Client: My target is Large polyvalent protein associated domain-containing protein, from Acetobacteraceae: MAQEAEMEAIASLRSDPAWASLIQSDTGDGTIAAKNIRALLKTSFPETKFSVRKLHYGTLKVTWEAGPTRDAVCAVTSRFASGTYDAHTDCHGSCLTPWMRVFGHADHIFLSRG

The starting nanobody is: EVQLVESGGGLVQPGGSLRLSCAASGFSIFSVFGIGWVRRAPGKGEELVARIDVAINITSYADSVKGRFTISADISKNTAYLQMNSLRVEDTAVYYCAKGNPRYGFRLGLVDYWGQGTLVTVSS

The two are predicted to dock like this:
């Protein structure tokens, strides 16, 4: 059943050592998501300096100069964005994923390169 | 339409090497939760062999293959690879390329899409 699969996925993410450096919190204001996004961006693009700012509740803006493309950065940040429709999630409208429930989320994450 | 096409399987002697390829279409392997390999051995269930989240450069492996297998990706070819070294009879299985689920990640039973599989036989 979908609820059982979701609970198992959440438990798996909480205990997975691959994510041990990330902060676990089920919050949507964007503060925890921003911290985790900074950590993942540093791992993925260590030569690039990023600014991750909370514009207001649930809205983040990520800015950087030169370096990775917007699509490359989006591949990191999109897992925290609850307001984005994904055809593969089977959810109508804004739906929290197990990732978001473990590592936080924001409604919208805007990306600006350069 | 999402498609995953495996190649590179075959018959090899113990101690030998093979390189499996998985050509993806309909999505970028530079995606959330990435791509990986699952195998089904005769009389055994499914085993997650290796996965790679290309966007954040995280890999993980089953304990049974650590140190022998290496997963990698070539984003320009939208292709993932599994380099299998020091093969053992126990590695005999059908190997499936699999796409992680954007909601649940890369988990057995919840894999989004599967390839047709490529047979690897390790036998003297």
């Amino acid at each position: 059943m979908a609820q059982e699969a979701e609970m198992e996925a959440i438990a798996s993410l909480r205990s997975d050592p691959a994510w041990a450096s990330l902060i676990q919190s089920d919050t949507g204001d964007g503060t925890i998501a921003a911290k985790n996004i900074r950590a993942l961006l540093k791992t993925s693009f260590p030569e690039t300096k990023f600014s991750v700012r909370k514009l207001h509740y649930g809205t983040l803006k990520v800015t950087w100069e030169a370096g990775p493309t917007r699509d490359a950065v989006c591949a990191v940040t999109s897992r925290f964005a609850s307001g984005t429709y994904d055809a593969h999630t089977d959810c109508h409208g804004s739906c929290l994923t197990p990732w978001m429930r473990v590592f936080g989320h924001a409604d919208h994450i805007f990306l600006s390169r350069g | 339409e999402v498609q995953l096409v495996e190649s590179g399987g075959g018959l090899v002697q113990p101690g030998g090497s093979l390189r499996l390829s998985c050509a993806a279409s309909g999505f970028s392997i530079f995606s959330v939760f990435g791509i990986g390999w699952v195998r089904r051995a005769p009389g055994k269930g499914e085993e997650l062999v290796a996965r790679i989240d290309v966007a954040i450069n995280i890999t993980s492996y089953a304990d049974s293959v650590k140190g022998r297998f290496t997963i990698s990706a070539d984003i320009s070819k939208n292709t993932a690879y599994l380099q299998m070294n020091s093969l053992r009879v126990e590695d005999t299985a059908v190997y499936y390329c699999a796409k992680g689920n954007p909601r649940y990640g890369f988990r057995l039973g919840l894999v989004d899409y599967w390839g047709q599989g490529t047979l690897v036989t390790v036998s003297s």

How does it sit on the target?

Consultant: The structures and the effect of each edit all come from computed predictions, not measurements. Numbering runs sequentially along each chain, with no antibody scheme.

In the binder's CDR1, F30, V32 and F33 rest against target helices. In CDR2, I56 nestles among the target's W19, L40, V76 and R79, while R51 and D53 form salt bridges with target D16 and R79, respectively. In CDR3, R103, Y104, R107 and L110 meet the target's N-terminal helix. Each round edits the best design so far, the template, and is compared with it.

Client: If the binder carried A55S, would its binding get stronger?

Consultant: No, it is predicted to weaken instead. The binder's A55 lies against target A75, and its backbone hydrogen-bonds to target S44. The serine variant cannot be placed reliably, so I can only suggest that a hydroxyl suits this small nonpolar contact poorly.

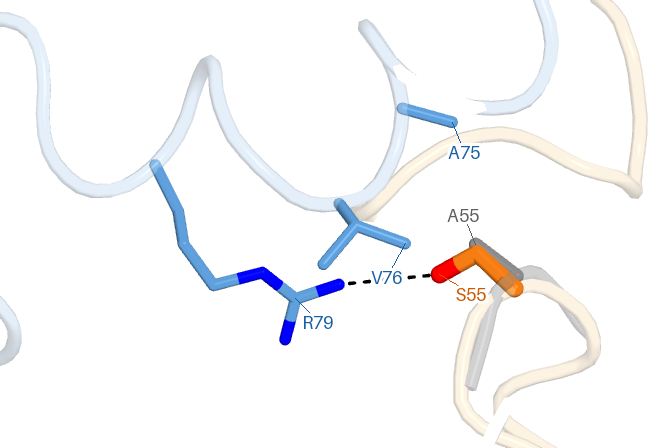
A55S near target A75, V76 and R79, with the old side chain gray, the new one orange and target residues blue. Throughout, dashed lines are the polar contacts of just the one model drawn; the text follows the consensus of the predictions, so the two can differ.

Client: If I56V were the only difference from the template, would binding remain the same?

Consultant: No, predicted binding increases, and I56V joins the template. Valine meets the same target residues, W19, L40, V76 and R79, so the contacts alone don't explain the gain. Being branched but one carbon smaller, it may fit this largely hydrophobic patch more comfortably.

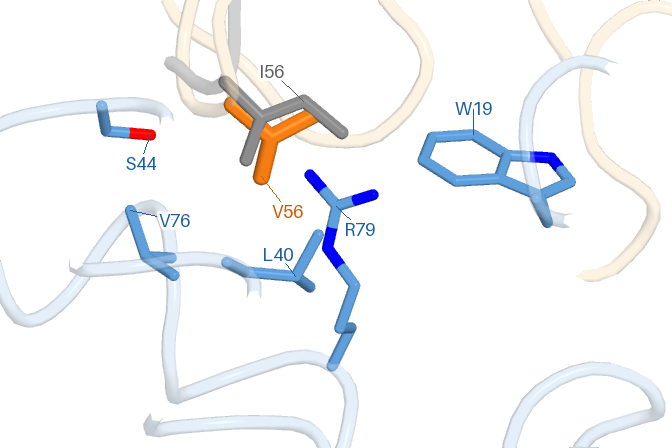
I56V with target W19, L40, S44, V76 and R79.

Client: Can you tell me whether R103P makes this a weaker binder?

Consultant: Yes, a far weaker one in the prediction. R103 in CDR3 forms a salt bridge with target E6, hydrogen-bonds to the backbone of target L96 and leans on neighboring T97 and P98. Proline leaves the binding pose uncertain. Its side chain can make neither polar interaction, and its ring may also distort the loop.

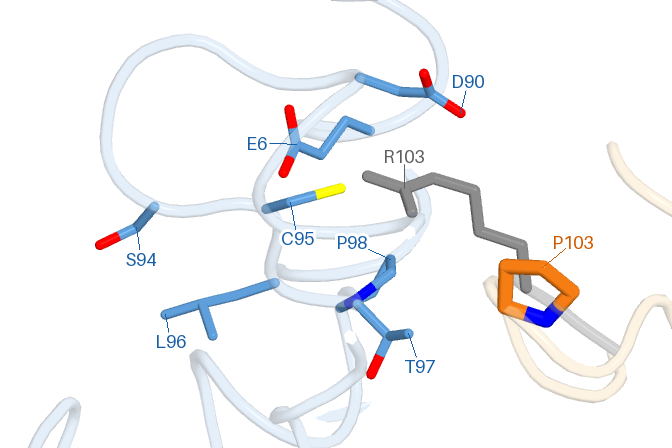
R103P with target E6, L96, T97 and P98.

Client: Would R103I tighten or loosen the grip on the target?

Consultant: Loosen it, as modelled. Isoleucine touches the target's T89 and T97 but lacks the bonds to E6 and L96. Taken with proline, this suggests that the position needs arginine's reach and charged tip.

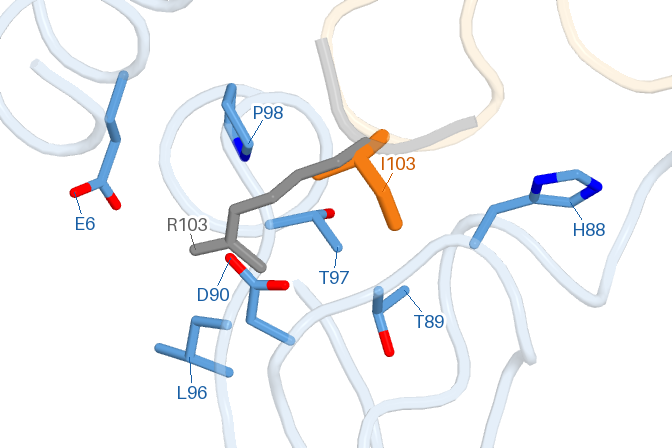
R103I with target E6, T89, L96, T97 and P98.

Client: Suppose I say V32Q would impair recognition of the target. True?

Consultant: Not true; predicted recognition stays about steady. Glutamine keeps this CDR1 position against target R79 and adds a hydrogen bond to its backbone. Elsewhere, binder R107 gains a hydrogen bond to target S12, while binder F33 loses target W99. These shifts may cancel out, and the template keeps valine.

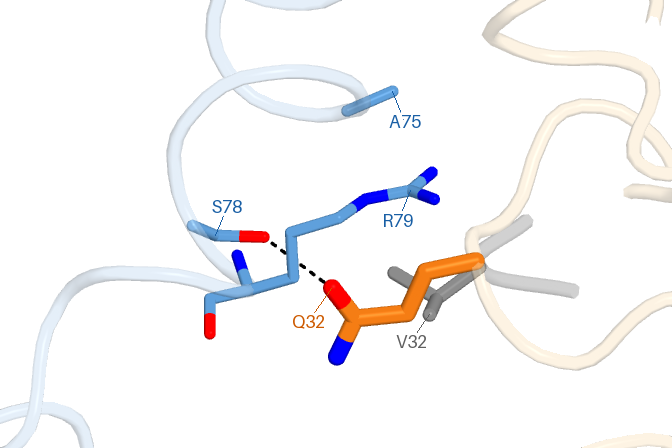
V32Q with target A75, S78 and R79.

Client: Does Y104I render the binder less effective?

Consultant: Yes, it is expected to bind much less effectively. Y104 in CDR3 covers the target's A5, E6 and P98, whereas isoleucine meets A9 and P98. Binder R103 also loses its bonds to target E6 and L96, and binder F33 replaces V32 against target R79. The aromatic ring may both fill this space and steady its neighbor.

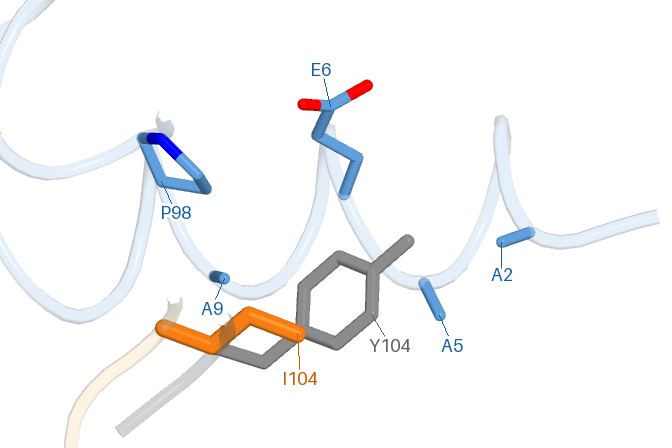
Y104I with target A5, E6, A9 and P98.

Client: With L110N, would binding get stronger?

Consultant: No, computed binding stays about the same. L110 in CDR3 touches target A5, and asparagine finds no lasting partner, so that small hydrophobic contact seems dispensable. The template keeps leucine.

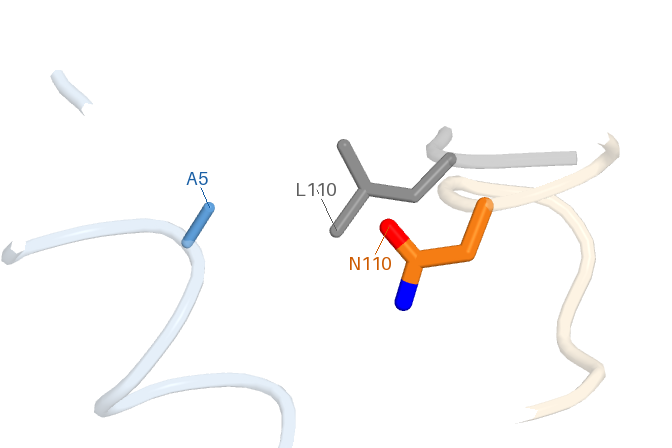
L110N with target A5.

Client: If R107V were the only edit this round, would binding remain the same?

Consultant: No, it is predicted to increase, so R107V is carried forward with I56V. In CDR3, arginine forms a salt bridge with target E8 and a hydrogen bond to its backbone. Valine gives up both but still lies against target E8 and A9. Perhaps those bonds don't repay the cost of immobilizing and partly dehydrating a long, charged side chain.

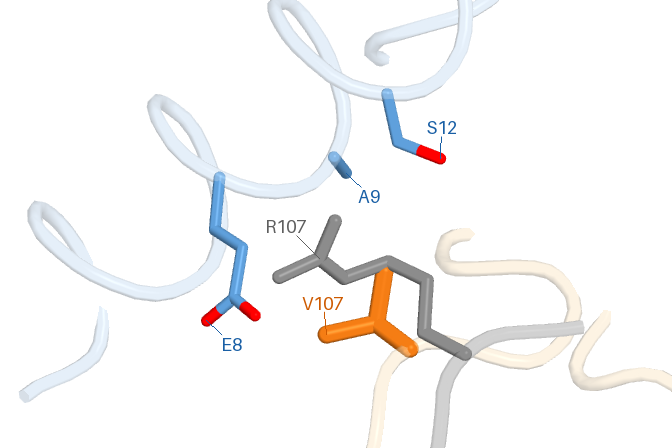
R107V with target E8, A9 and S12.

Client: I wonder whether F33T makes it a weaker binder.

Consultant: Not weaker, just about equivalent in the prediction. F33 in CDR1 rests on target W99, while threonine only grazes target R79. New contacts may compensate: binder D53, I58 and V107 pick up target W19, A18 and S12, respectively. The template keeps phenylalanine.

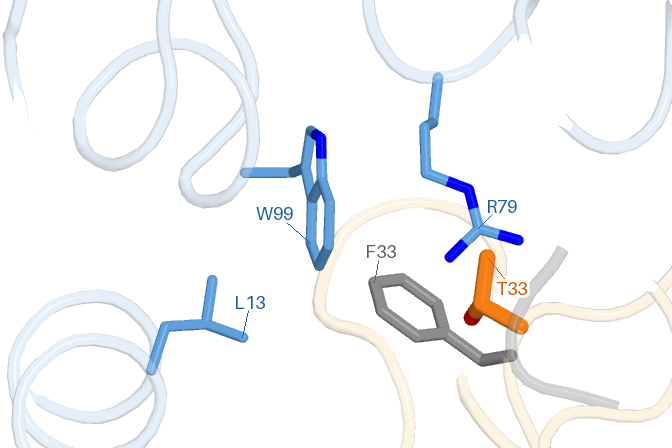
F33T with target L13, R79 and W99.

Client: Would R51P tighten or loosen the grip?

Consultant: Loosen it greatly, by the prediction. The salt bridge from CDR2 to D16, in a target loop, disappears, and proline makes no stable contact. Binder S60 gains a hydrogen bond to that aspartate, and binder D53 and I58 gain target W19 and A18, but these apparently fall short. Either the lost charge or proline's backbone constraint could be responsible.

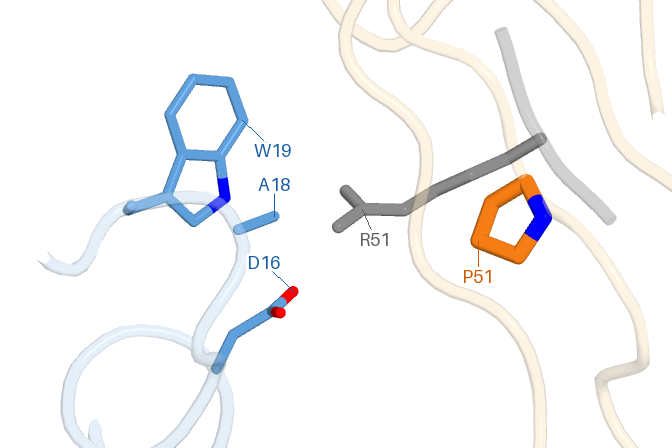
R51P with target D16, A18 and W19.

Client: D53N would impair recognition of the target. True?

Consultant: True, modelled recognition is severely impaired. D53 in CDR2 pairs with target R79, while asparagine loses that salt bridge and rests on target W19. Binder I58, V107 and L110 gain contacts, and binder R103 loses target P98. Since the two side chains are nearly the same size, the negative charge is probably what matters.

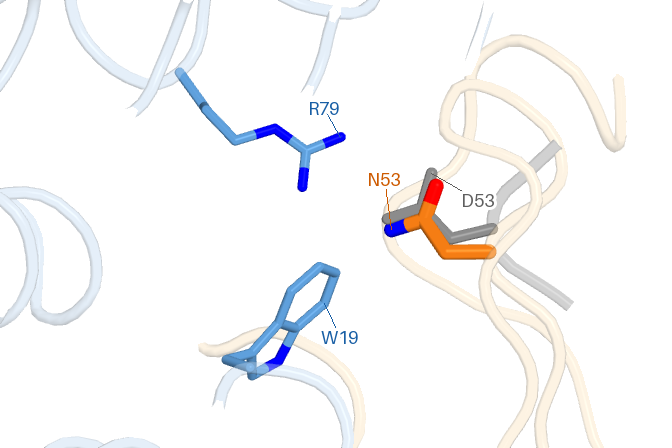
D53N with target W19 and R79.

Client: Does N57P make the binder less effective?

Consultant: Yes, far less effective, as computed. Either residue only brushes the target's T43 and S44, but the binder's neighboring contacts change. Its A55 loses the backbone hydrogen bond to target S44. Its V56 takes up such a bond but leaves target L40 and V76, and its I58 gains target A18. Proline probably reshapes CDR2, drawing valine partly off its hydrophobic patch.

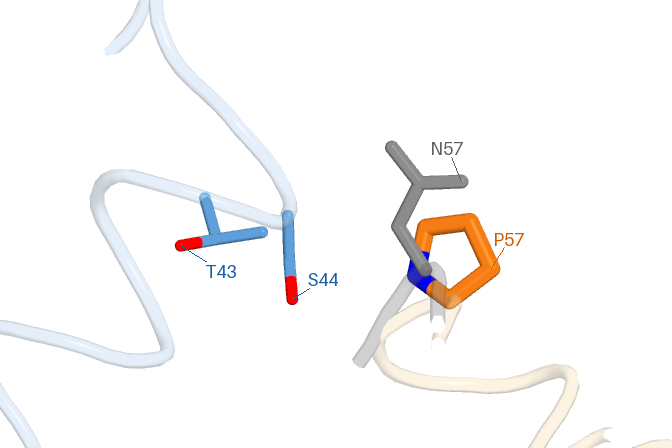
N57P with target T43 and S44.

Client: If the binder carried R51Q, would it bind more strongly?

Consultant: No, predicted binding weakens sharply instead. Glutamine loses the salt bridge to target D16 and has no steady partner. Binder D53 and I58 again gain target W19 and A18, while binder R103 loses target P98. Glutamine lacks proline's rigidity, so the missing charge pair is the likeliest cause in both rounds.

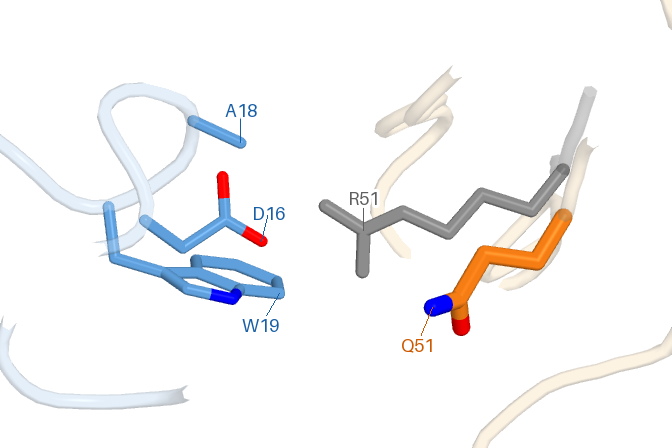
R51Q with target D16, A18 and W19.

Client: If I58F were the only difference from the template, would binding stay the same?

Consultant: No, it is expected to decrease steeply. I58 in CDR2 sits against target W19, and phenylalanine keeps that contact while adding target A18. The contacts don't account for the drop, though the ring may be too bulky beside this target loop.

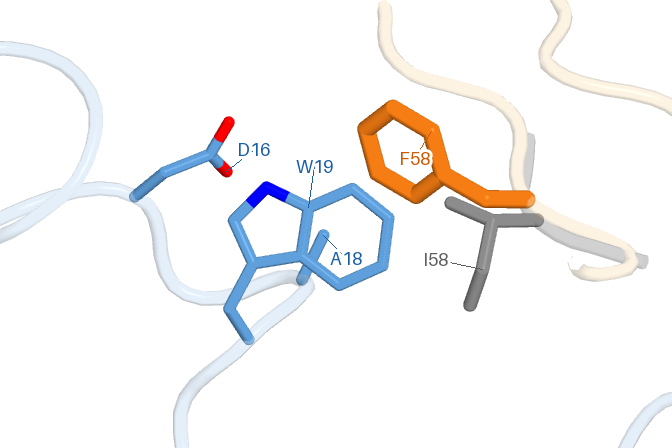
I58F with target D16, A18 and W19.

Client: Can you tell me if N57Y makes it a weaker binder?

Consultant: Yes, weaker, as modelled. Like asparagine, tyrosine hardly reaches the target's T43 and S44. Binder V107 loses target A9, while binder D53, V56 and L110 gain contacts with target W19, S44 and E8, respectively. These scattered shifts offer no clear cause.

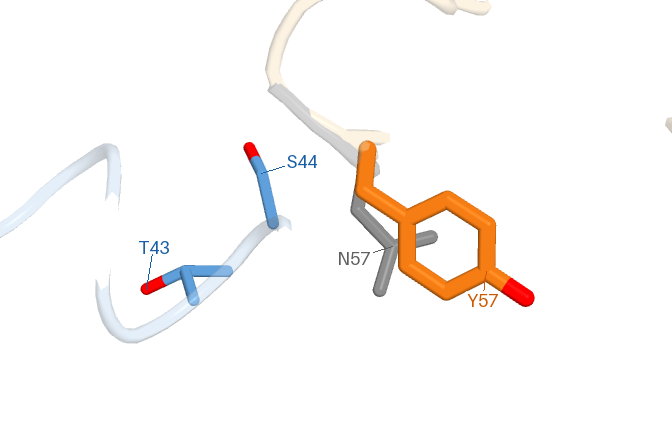
N57Y with target T43 and S44.

Client: Would F30R tighten or loosen the grip?

Consultant: Tighten it, by the prediction, and F30R enters the template. Arginine in CDR1 lies on the target's A72 and A75 just as phenylalanine does, and binder D53 gains target W19. The positive charge may suit nearby target D71, but no salt bridge appears, so that is conjecture.

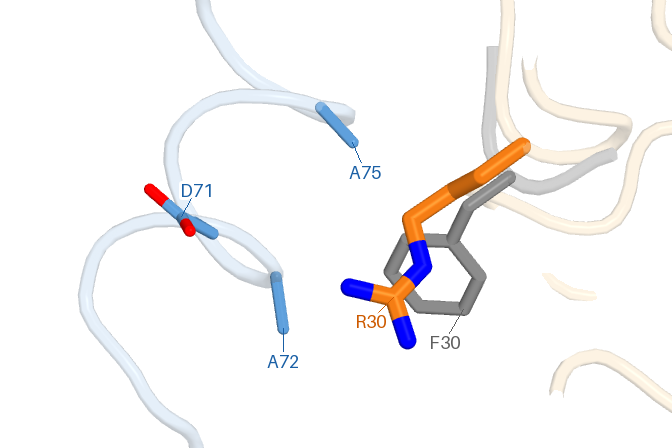
F30R with target D71, A72 and A75.

Client: Which variant ranks best overall?

Consultant: The one carrying F30R, I56V and R107V. It is predicted to bind far better than the start, with a confidently modelled interface: EVQLVESGGGLVQPGGSLRLSCAASGFSIRSVFGIGWVRRAPGKGEELVARIDVAVNITSYADSVKGRFTISADISKNTAYLQMNSLRVEDTAVYYCAKGNPRYGFVLGLVDYWGQGTLVTVSS

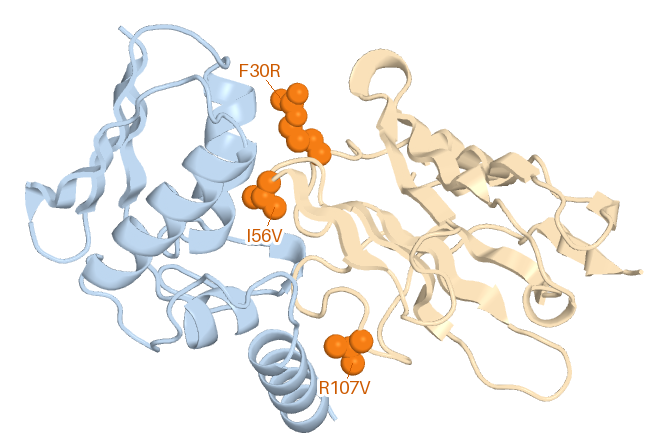
The whole final complex, with the target pale blue, the binder pale orange and the side chains from F30R, I56V and R107V as orange spheres.

Client: So what does this target want from a binder?

Consultant: The predictions favor keeping the charge pairs from binder R51, D53 and R103 to target D16, R79 and E6, respectively, with the binder's aromatic Y104 against the N-terminal helix. They also favor compact, nonpolar binder side chains: alanine at 55, valine at 56 and 107, and isoleucine at 58. Arginine is preferred to phenylalanine at 30, while 32, 33 and 110 each tolerate the polar replacement tried.

They argue against removing those key charges, putting proline at 51, 57 or 103, or adding aromatic bulk at 57 or 58. Each contact needs judging in its own setting: the binder can give up its salt bridge at 107 and gain predicted affinity, but every edit tried at 51, 53 or 103 lowers it.